# Reading a minibinder's interface with MabA

The target is the 3-oxoacyl-[acyl-carrier-protein] reductase MabA from Nocardia flavorosea, possibly just one domain of it.

Target sequence: MTGTRLAGKTVLVTGVGQGIGRGTALALAKEGAQVVLCGRTKSKCDAVVGEFESFGGVGLSLACDVANRADVDRTVAAAVEHFGALDGLVNNAAGSVHRLLADTTDEDVD

Starting binder, 94 residues: SVTESEIDPAVLQKYIKNIPLPPDMTIKKTEKELPDGRVEVTITIKAEGETMEIPIEYSASLSKKERDEFAIQAAVNFLTALYNLSGGGLFANQ

In silico complex, binder last:
Amino acid sequence: MTGTRLAGKTVLVTGVGQGIGRGTALALAKEGAQVVLCGRTKSKCDAVVGEFESFGGVGLSLACDVANRADVDRTVAAAVEHFGALDGLVNNAAGSVHRLLADTTDEDVD
Amino acid sequence: SVTESEIDPAVLQKYIKNIPLPPDMTIKKTEKELPDGRVEVTITIKAEGETMEIPIEYSASLSKKERDEFAIQAAVNFLTALYNLSGGGLFANQ
Repeated sequence: MTGTRLAGKTVLVTGVGQGIGRGTALALAKEGAQVVLCGRTKSKCDAVVGEFESFGGVGLSLACDVANRADVDRTVAAAVEHFGALDGLVNNAAGSVHRLLADTTDEDVD
Repeated sequence: SVTESEIDPAVLQKYIKNIPLPPDMTIKKTEKELPDGRVEVTITIKAEGETMEIPIEYSASLSKKERDEFAIQAAVNFLTALYNLSGGGLFANQ
């Protein structure tokens, strides 16, 4: 069973191949979001969307190289075509926490 | 084997400065080694009587530090998405 908190919302989740994307996608789908997963390997995205079925979640899996703007544009268009909207983006491929840590030392953090 | 540790919500707050975290929020990390050698990490977020889980799978080759950093990233990404998509409420009691 999915929650209803994100019912009617469509979210794109990138970076599925790192495991963070899978976890984030499953958690959002469990809250009722329609989740579009993308990564370089479509079969990995397919597997994760397949896991949504165990709790009645909904998703769409796509191959997308997030460093390629044409791929990203195509993915956004497919999400809108399939679900009618795209309400949010979770970018796991860039890793905002990882980037912050790489830009600073432990001393700089606090 | 199964291990459990806590993540201080103040660590997450550094990365999501514009999102008010409930003062009663707790965040736990549970690591479970799977039969095929992968490590399943579950991030359990509790606040305001709600519980949410983020399941993450890692290769056995990732260090503890790498898994800790990625767990923080996953929690930050999830809470940010939840806040933005729900119109400014993280939990049902908004």

The binder meets the site mainly through its fourth strand and second helix. The strand runs along target residues G19 to E31 and reaches R5. The helix lies against target I20, A27 and L28, extending to V97 on one side and L6 and V11 on the other.

All structures and binding effects here come from prediction, not measurement. Each step mutates the incumbent, the best design so far. Mutated positions belong to the binder, and the residues they touch belong to the target.

## The second helix and its neighbors

Q: Step 1 is E57->L + F70->Y + F78->Y. E57 grazes target G19 and R22, F70 rests on I20, and F78 covers A27, L28 and E31. Is this variant predicted to bind worse?

A: Yes, worse, and the starting design stays. The model cannot place the variant reliably, so there are no contacts to show which mutation is responsible.

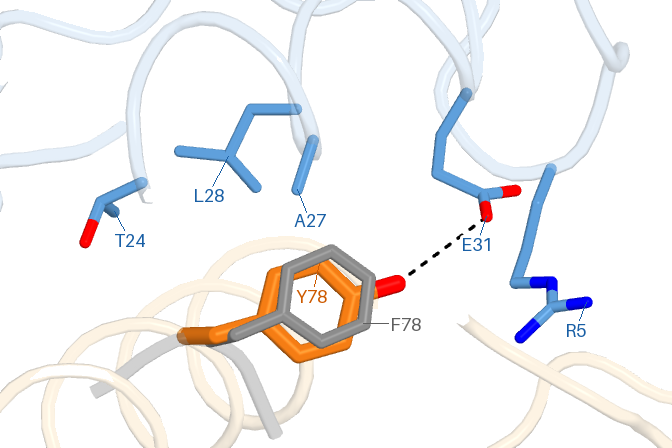
F78->Y near target R5, A27, L28 and E31, with the old side chain gray, the new one orange and target residues blue. Dashes in these pictures mark polar contacts in a single prediction; the text goes by what most predictions agree on, which may be fewer bonds.

Q: Step 2 is E66->P + F70->Y. E66 has no stable partner, and F70 sits against target I20. The claim is that this pair would impair recognition. True?

A: Not true; predicted recognition improves, making this the incumbent. Y70 still meets I20, P66 has no stable partner either, and binder N77 loses its packing on target V90. These contacts do not explain the gain.

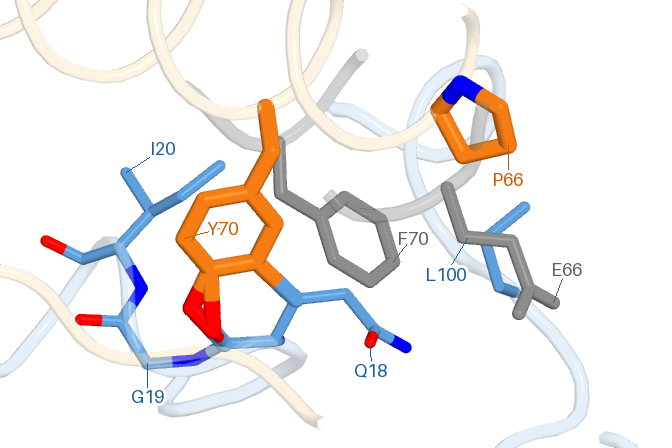
F70->Y + E66->P, with target G19, I20 and L100.

Q: Step 3 is E50->K + Q73->R + A81->V. E50 forms a salt bridge with target R5, Q73 touches I20, and A81 touches L28. Is the variant modelled as stronger than the incumbent, or weaker?

A: Weaker, so it is dropped. R73 keeps I20 and V81 adds V11, but K50 only brushes R5. The binder shifts, and its N77 loses a hydrogen bond to target N92. Putting a positive charge where an acid paired with arginine is one likely cost.

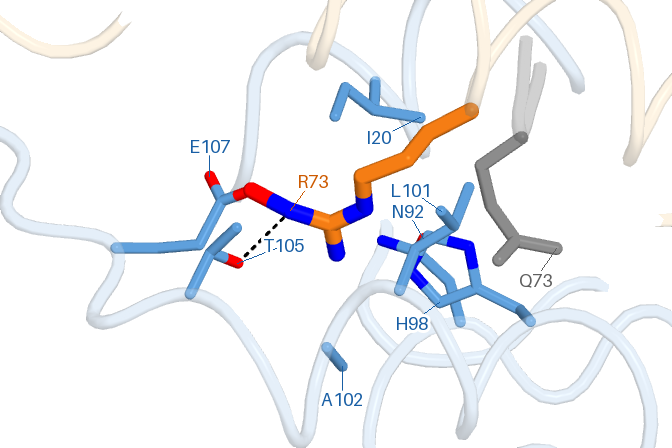
Q73->R, with target I20, N92 and H98.

Q: Step 4 is K64->D + P66->Q + E69->A. K64 and P66 make no lasting contact, and E69 skims target H98. Would the variant be expected to outcompete the incumbent?

A: Yes, plausibly, and it takes over. Q66 now lies against target L101 and A69 against L100, while D64 stays free. Reaching these leucines may help by burying nonpolar surface, though no single mutation can be credited.

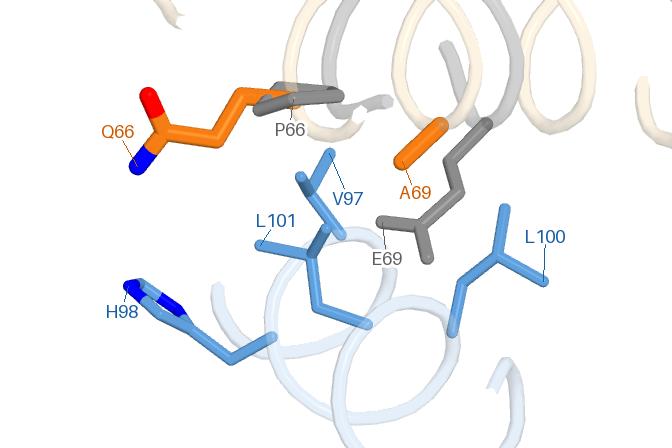
E69->A + P66->Q, with target H98, L100 and L101.

Q: Step 5 is D36->N + V41->A + L82->V. Only L82 has steady contacts, with target R5 and L6. Is binding predicted to get worse?

A: No, better, and all three mutations carry forward. V82 only grazes R5, L6 and L28, while binder L85 gains target K9. A shorter side chain may let the helix settle, but N36 and A41, still without contacts, could matter indirectly.

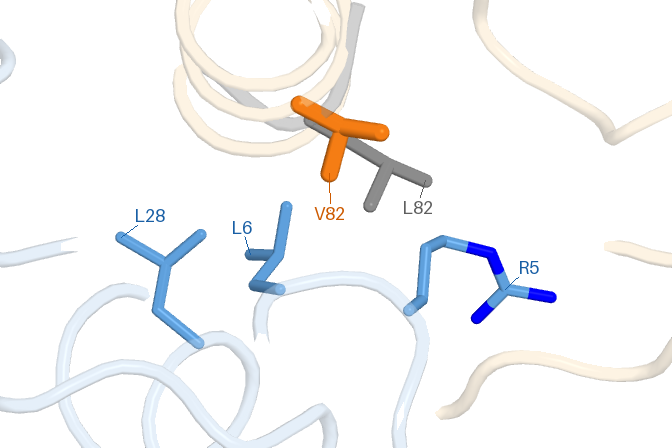
L82->V, with target R5, L6 and L28.

## The target's first helix and the area around R5

Q: Step 6 is E50->K + N77->D + F78->Y. E50 pairs with target R5, N77 touches V90 and hydrogen-bonds to N92, and F78 covers A27, L28 and E31. Is it true that recognition would suffer?

A: True; predicted recognition is impaired, and the incumbent stays. Y78 keeps its packing and adds hydrogen bonds to R5 and E31, and binder K14 reaches target E107. However, K50 leaves R5, and D77 keeps V90 without the N92 bond. The lost interactions, perhaps chiefly the salt bridge, seem to outweigh the new ones.

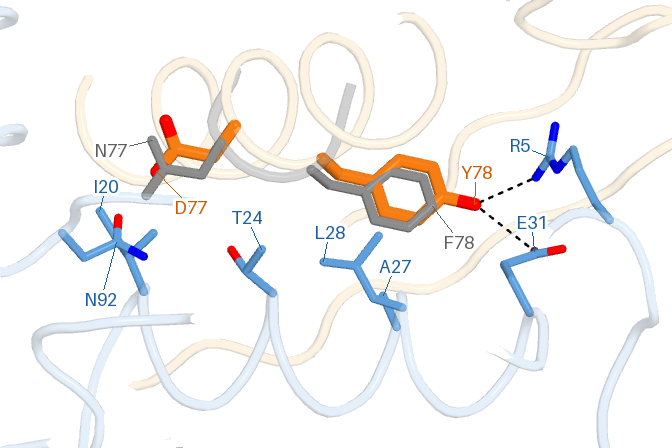
F78->Y + N77->D, with target R5, L28, E31 and N92.

Q: Step 7 is E57->R + L62->P. E57 brushes target G19, and L62 sits in a loop with no regular partner. Does the prediction make this a stronger binder or a weaker one?

A: Neither; it is about equivalent and is not adopted. P62 remains free, while R57 lies against target R22. The added packing and the repulsion between two positive charges may cancel.

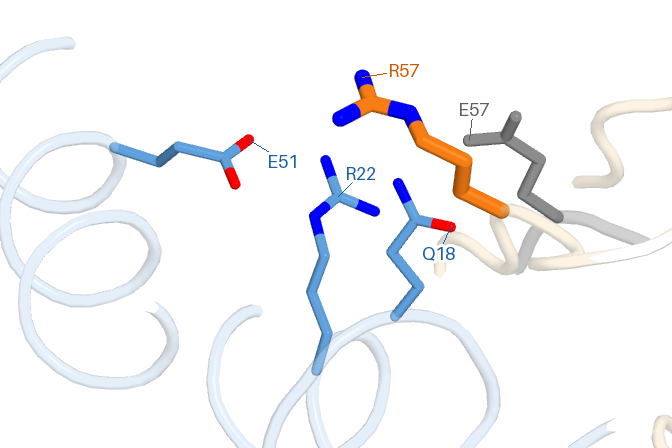
E57->R, with target Q18 and R22.

Q: Step 8 is R38->Y + F78->N. R38 has no steady contact, while F78 spans target A27, L28 and E31. Would this variant outcompete the incumbent?

A: No, it is predicted to lose by a wide margin. N78 hardly reaches A27 and L28, binder I54 loses target G23, and Y38 makes no stable contact. A small polar amide is probably a poor substitute for a ring on this largely nonpolar patch.

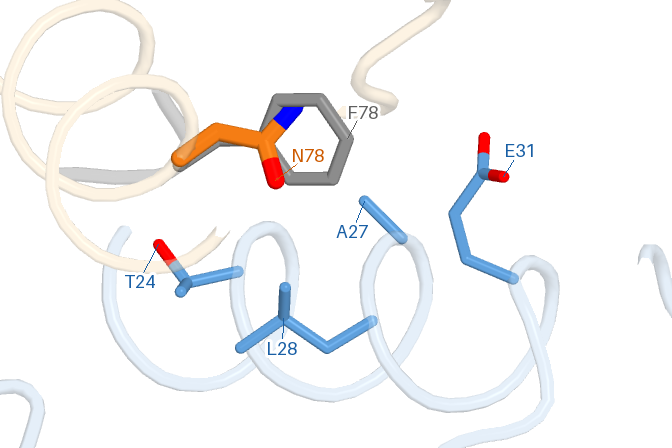
F78->N, with target A27, L28 and E31.

Q: Step 9 is E57->H + N77->L. E57 skims target G19, and N77 touches V90 while hydrogen-bonding to N92. Is the variant expected to bind worse?

A: No, about equally, so the incumbent stays. H57 hydrogen-bonds to target R22, and L77 fits against V90 and N92. The N92 bond appears replaceable, either by leucine's packing or by the new bond from H57.

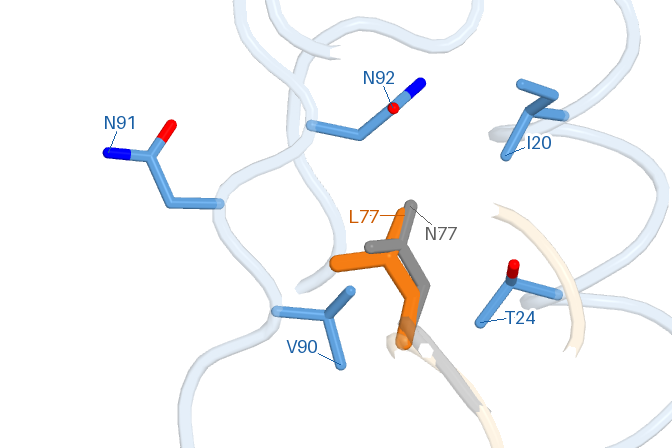
N77->L, with target V90 and N92.

Q: Step 10 is E50->W + V82->W + L85->W. E50 pairs with target R5, V82 grazes R5, L6 and L28, and L85 nestles among L6, K9, V11 and D87. Suppose someone says this would impair recognition. Is that true?

A: True; predicted recognition is severely impaired, and no dependable binding arrangement emerges. Three tryptophans may overcrowd this end of the site, and position 50 can no longer form a salt bridge.

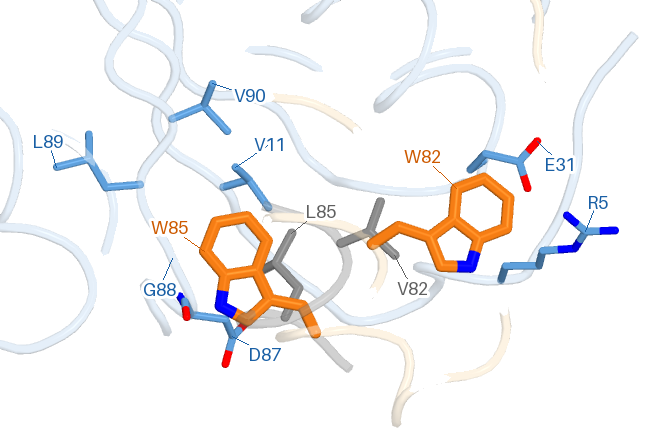
L85->W + V82->W, with target R5, V11 and D87.

## Around I20 and V97, and along the fourth strand

Q: Step 11 is Q73->M + A74->R. Q73 lies on target I20 and V97, and A74 lightly touches I20 and T24. Stronger or weaker than the incumbent, by prediction?

A: Far weaker. M73 meets S96, V97 and L100, while R74 only skims I20, N92 and V97. Binder I54, Y70 and F78 lose target G23, I20 and E31, respectively. These scattered losses suggest that a long, charged side chain at 74 disturbs the fit, though M73 may share the blame.

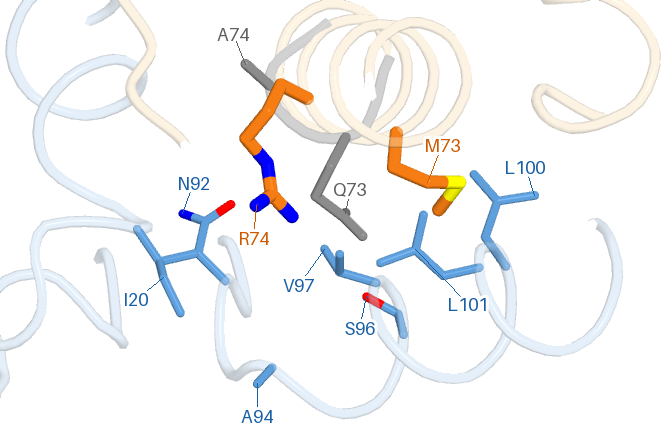
Q73->M + A74->R, with target I20, N92, V97 and L100.

Q: Step 12 is Q66->Y + Q73->L + V76->F. In this incumbent, Q66 and V76 have no steady partners, and Q73 touches target I20 and V97. Would the variant win a contest with the incumbent?

A: No, the model suggests it would lose. Y66 reaches target L101, L73 keeps I20 and V97, and F76 finds no stable partner. The contacts offer no clear explanation, but extra nonpolar bulk is no guarantee of improvement.

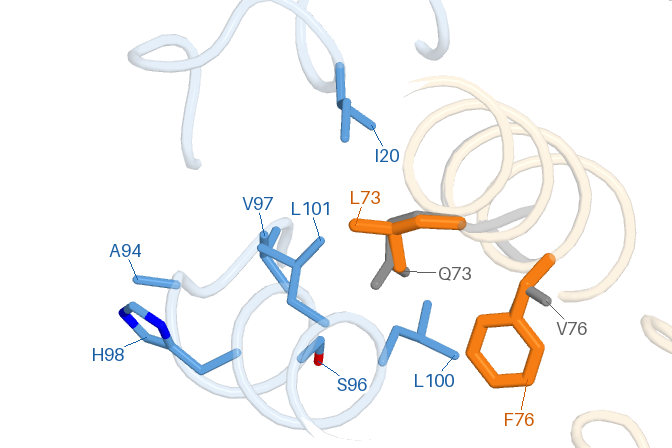
Q73->L + V76->F, with target I20, V97 and L101.

Q: Step 13 is Q73->D + N77->Y + V82->F. Q73 meets target I20 and V97, N77 engages V90 and N92, and V82 brushes R5, L6 and L28. Is computed binding going to be worse?

A: Yes, worse. D73 trades V97 for S96. Y77 contacts I20 and V90 and hydrogen-bonds to the G95 backbone in place of N92, while F82 rests on R5, L6 and E31. Placing an acid beside nonpolar I20 may cost more than the rings gain.

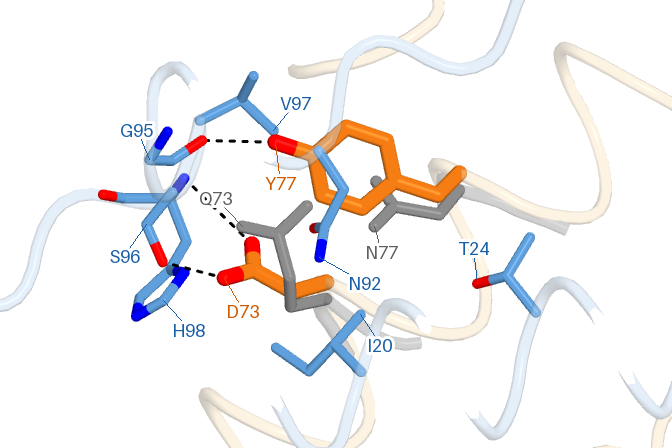
N77->Y + Q73->D, with target I20, N92, G95 and S96.

Q: Step 14 is E50->F + Y70->F. E50 holds the salt bridge to target R5, and Y70 rests on I20. True or not: recognition would be impaired?

A: True, as modelled, and the incumbent stays. F70 touches both I20 and V97, but F50 only grazes R5, and binder M52 loses its own contact with that arginine. The missing salt bridge is a likely cause, although position 70 also reverses a mutation from an earlier gain.

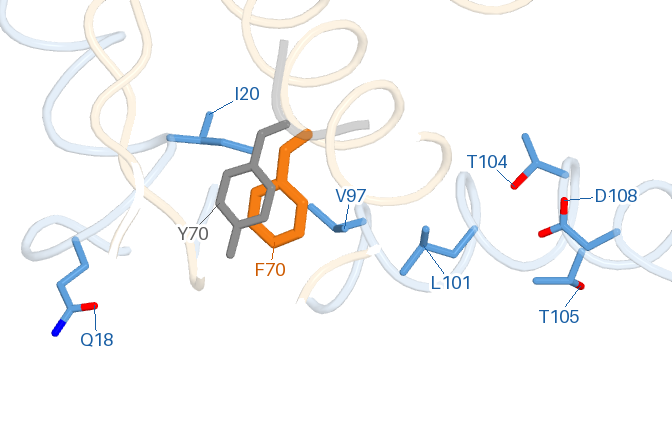
Y70->F, with target I20 and V97.

Q: Step 15 is R38->H + P55->N. R38 has no lasting contact, and P55 sits on target G23 and L26. Which is predicted, a stronger binder or a weaker one?

A: Neither; the two are roughly level, and the incumbent is kept. H38 remains free, and N55 only brushes R22, G23 and K30. Proline's packing here seems to contribute little.

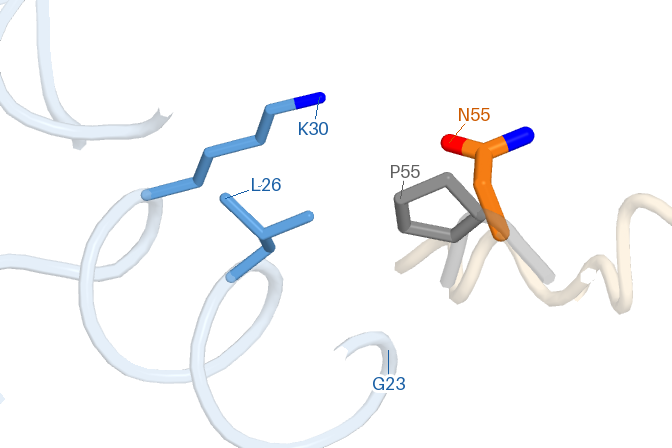
P55->N, with target G23, L26 and K30.

Q: Step 16 is M52->D + Q73->E. M52 lies against target R5 and E31, and Q73 against I20 and V97. Is the variant expected to outcompete the incumbent?

A: No, it would plausibly lose. D52 forms a salt bridge with R5 but sits near the like charge of E31. E73 keeps its packing and hydrogen-bonds to the V97 backbone, while binder I54 loses target A27 and binder L85 loses target K9. Repulsion and the cost of stripping water from two new acids may outweigh the added bonds.

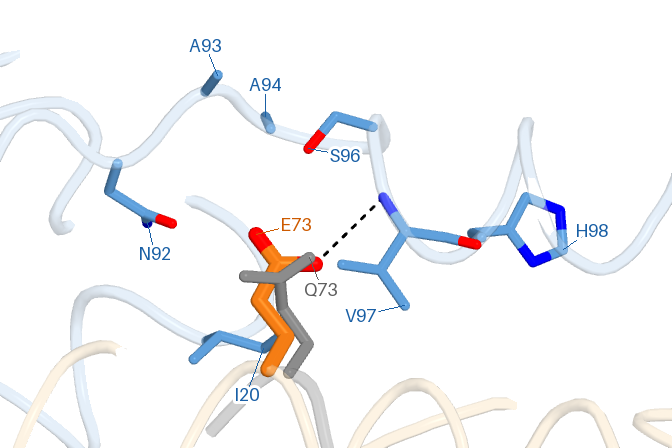
Q73->E, with target I20, S96 and V97.

Q: Step 17 is I54->V + A74->V. I54 touches target G23 and A27, and A74 just reaches I20 and T24. Is this variant predicted to bind worse?

A: No, better, and it becomes the incumbent. V54 keeps A27, V74 fits against I20 and G23, and binder I56 gains target I20. The two valines may work together, with the helix filling space over G23 that the strand gives up.

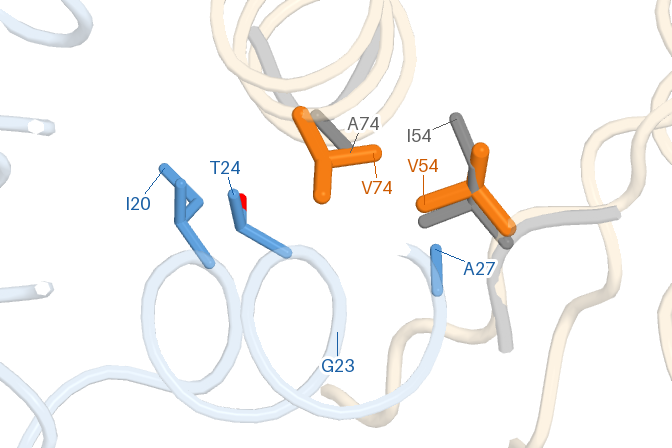
I54->V + A74->V, with target I20, G23, T24 and A27.

## What the target wants

The step 17 design is the best overall, with a confidently modelled interface and predicted binding far better than the start. It carries D36->N + V41->A + I54->V + K64->D + E66->Q + E69->A + F70->Y + A74->V + L82->V.

Its sequence: SVTESEIDPAVLQKYIKNIPLPPDMTIKKTEKELPNGRVEATITIKAEGETMEVPIEYSASLSDKQRDAYAIQVAVNFLTAVYNLSGGGLFANQ

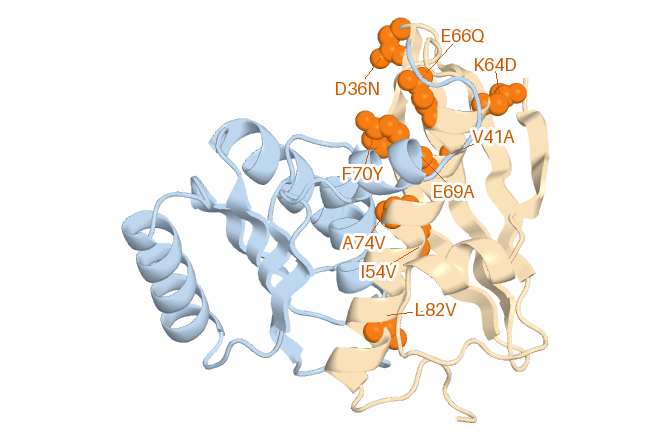
The whole final complex, with the target pale blue, the binder pale orange and side chains that differ from the start as orange spheres.

Because mutations always come in groups, each preference is an inference. The predictions favor a nonpolar core: binder F78 over target A27 and L28, compact V54 and V74 along the same target helix, and Y70 on target I20 and V97.

At one end, they favor an acid at binder 50 to pair with target R5, a modest side chain at 82, and L85 against target L6 and V11. At the other, they favor Q66 and A69 beside target L101, and Q73, which packs between target I20 and V97 and bonds to the V97 backbone. Every variant replacing E50, Q73 or F78 is predicted to bind worse.

Binder positions 55 and 57 look tolerant, and 77 appears to accept leucine as well as asparagine. The predictions discourage a small polar residue at 78, arginine at 74, an acid at 52 beside target E31, and large rings at 82 and 85.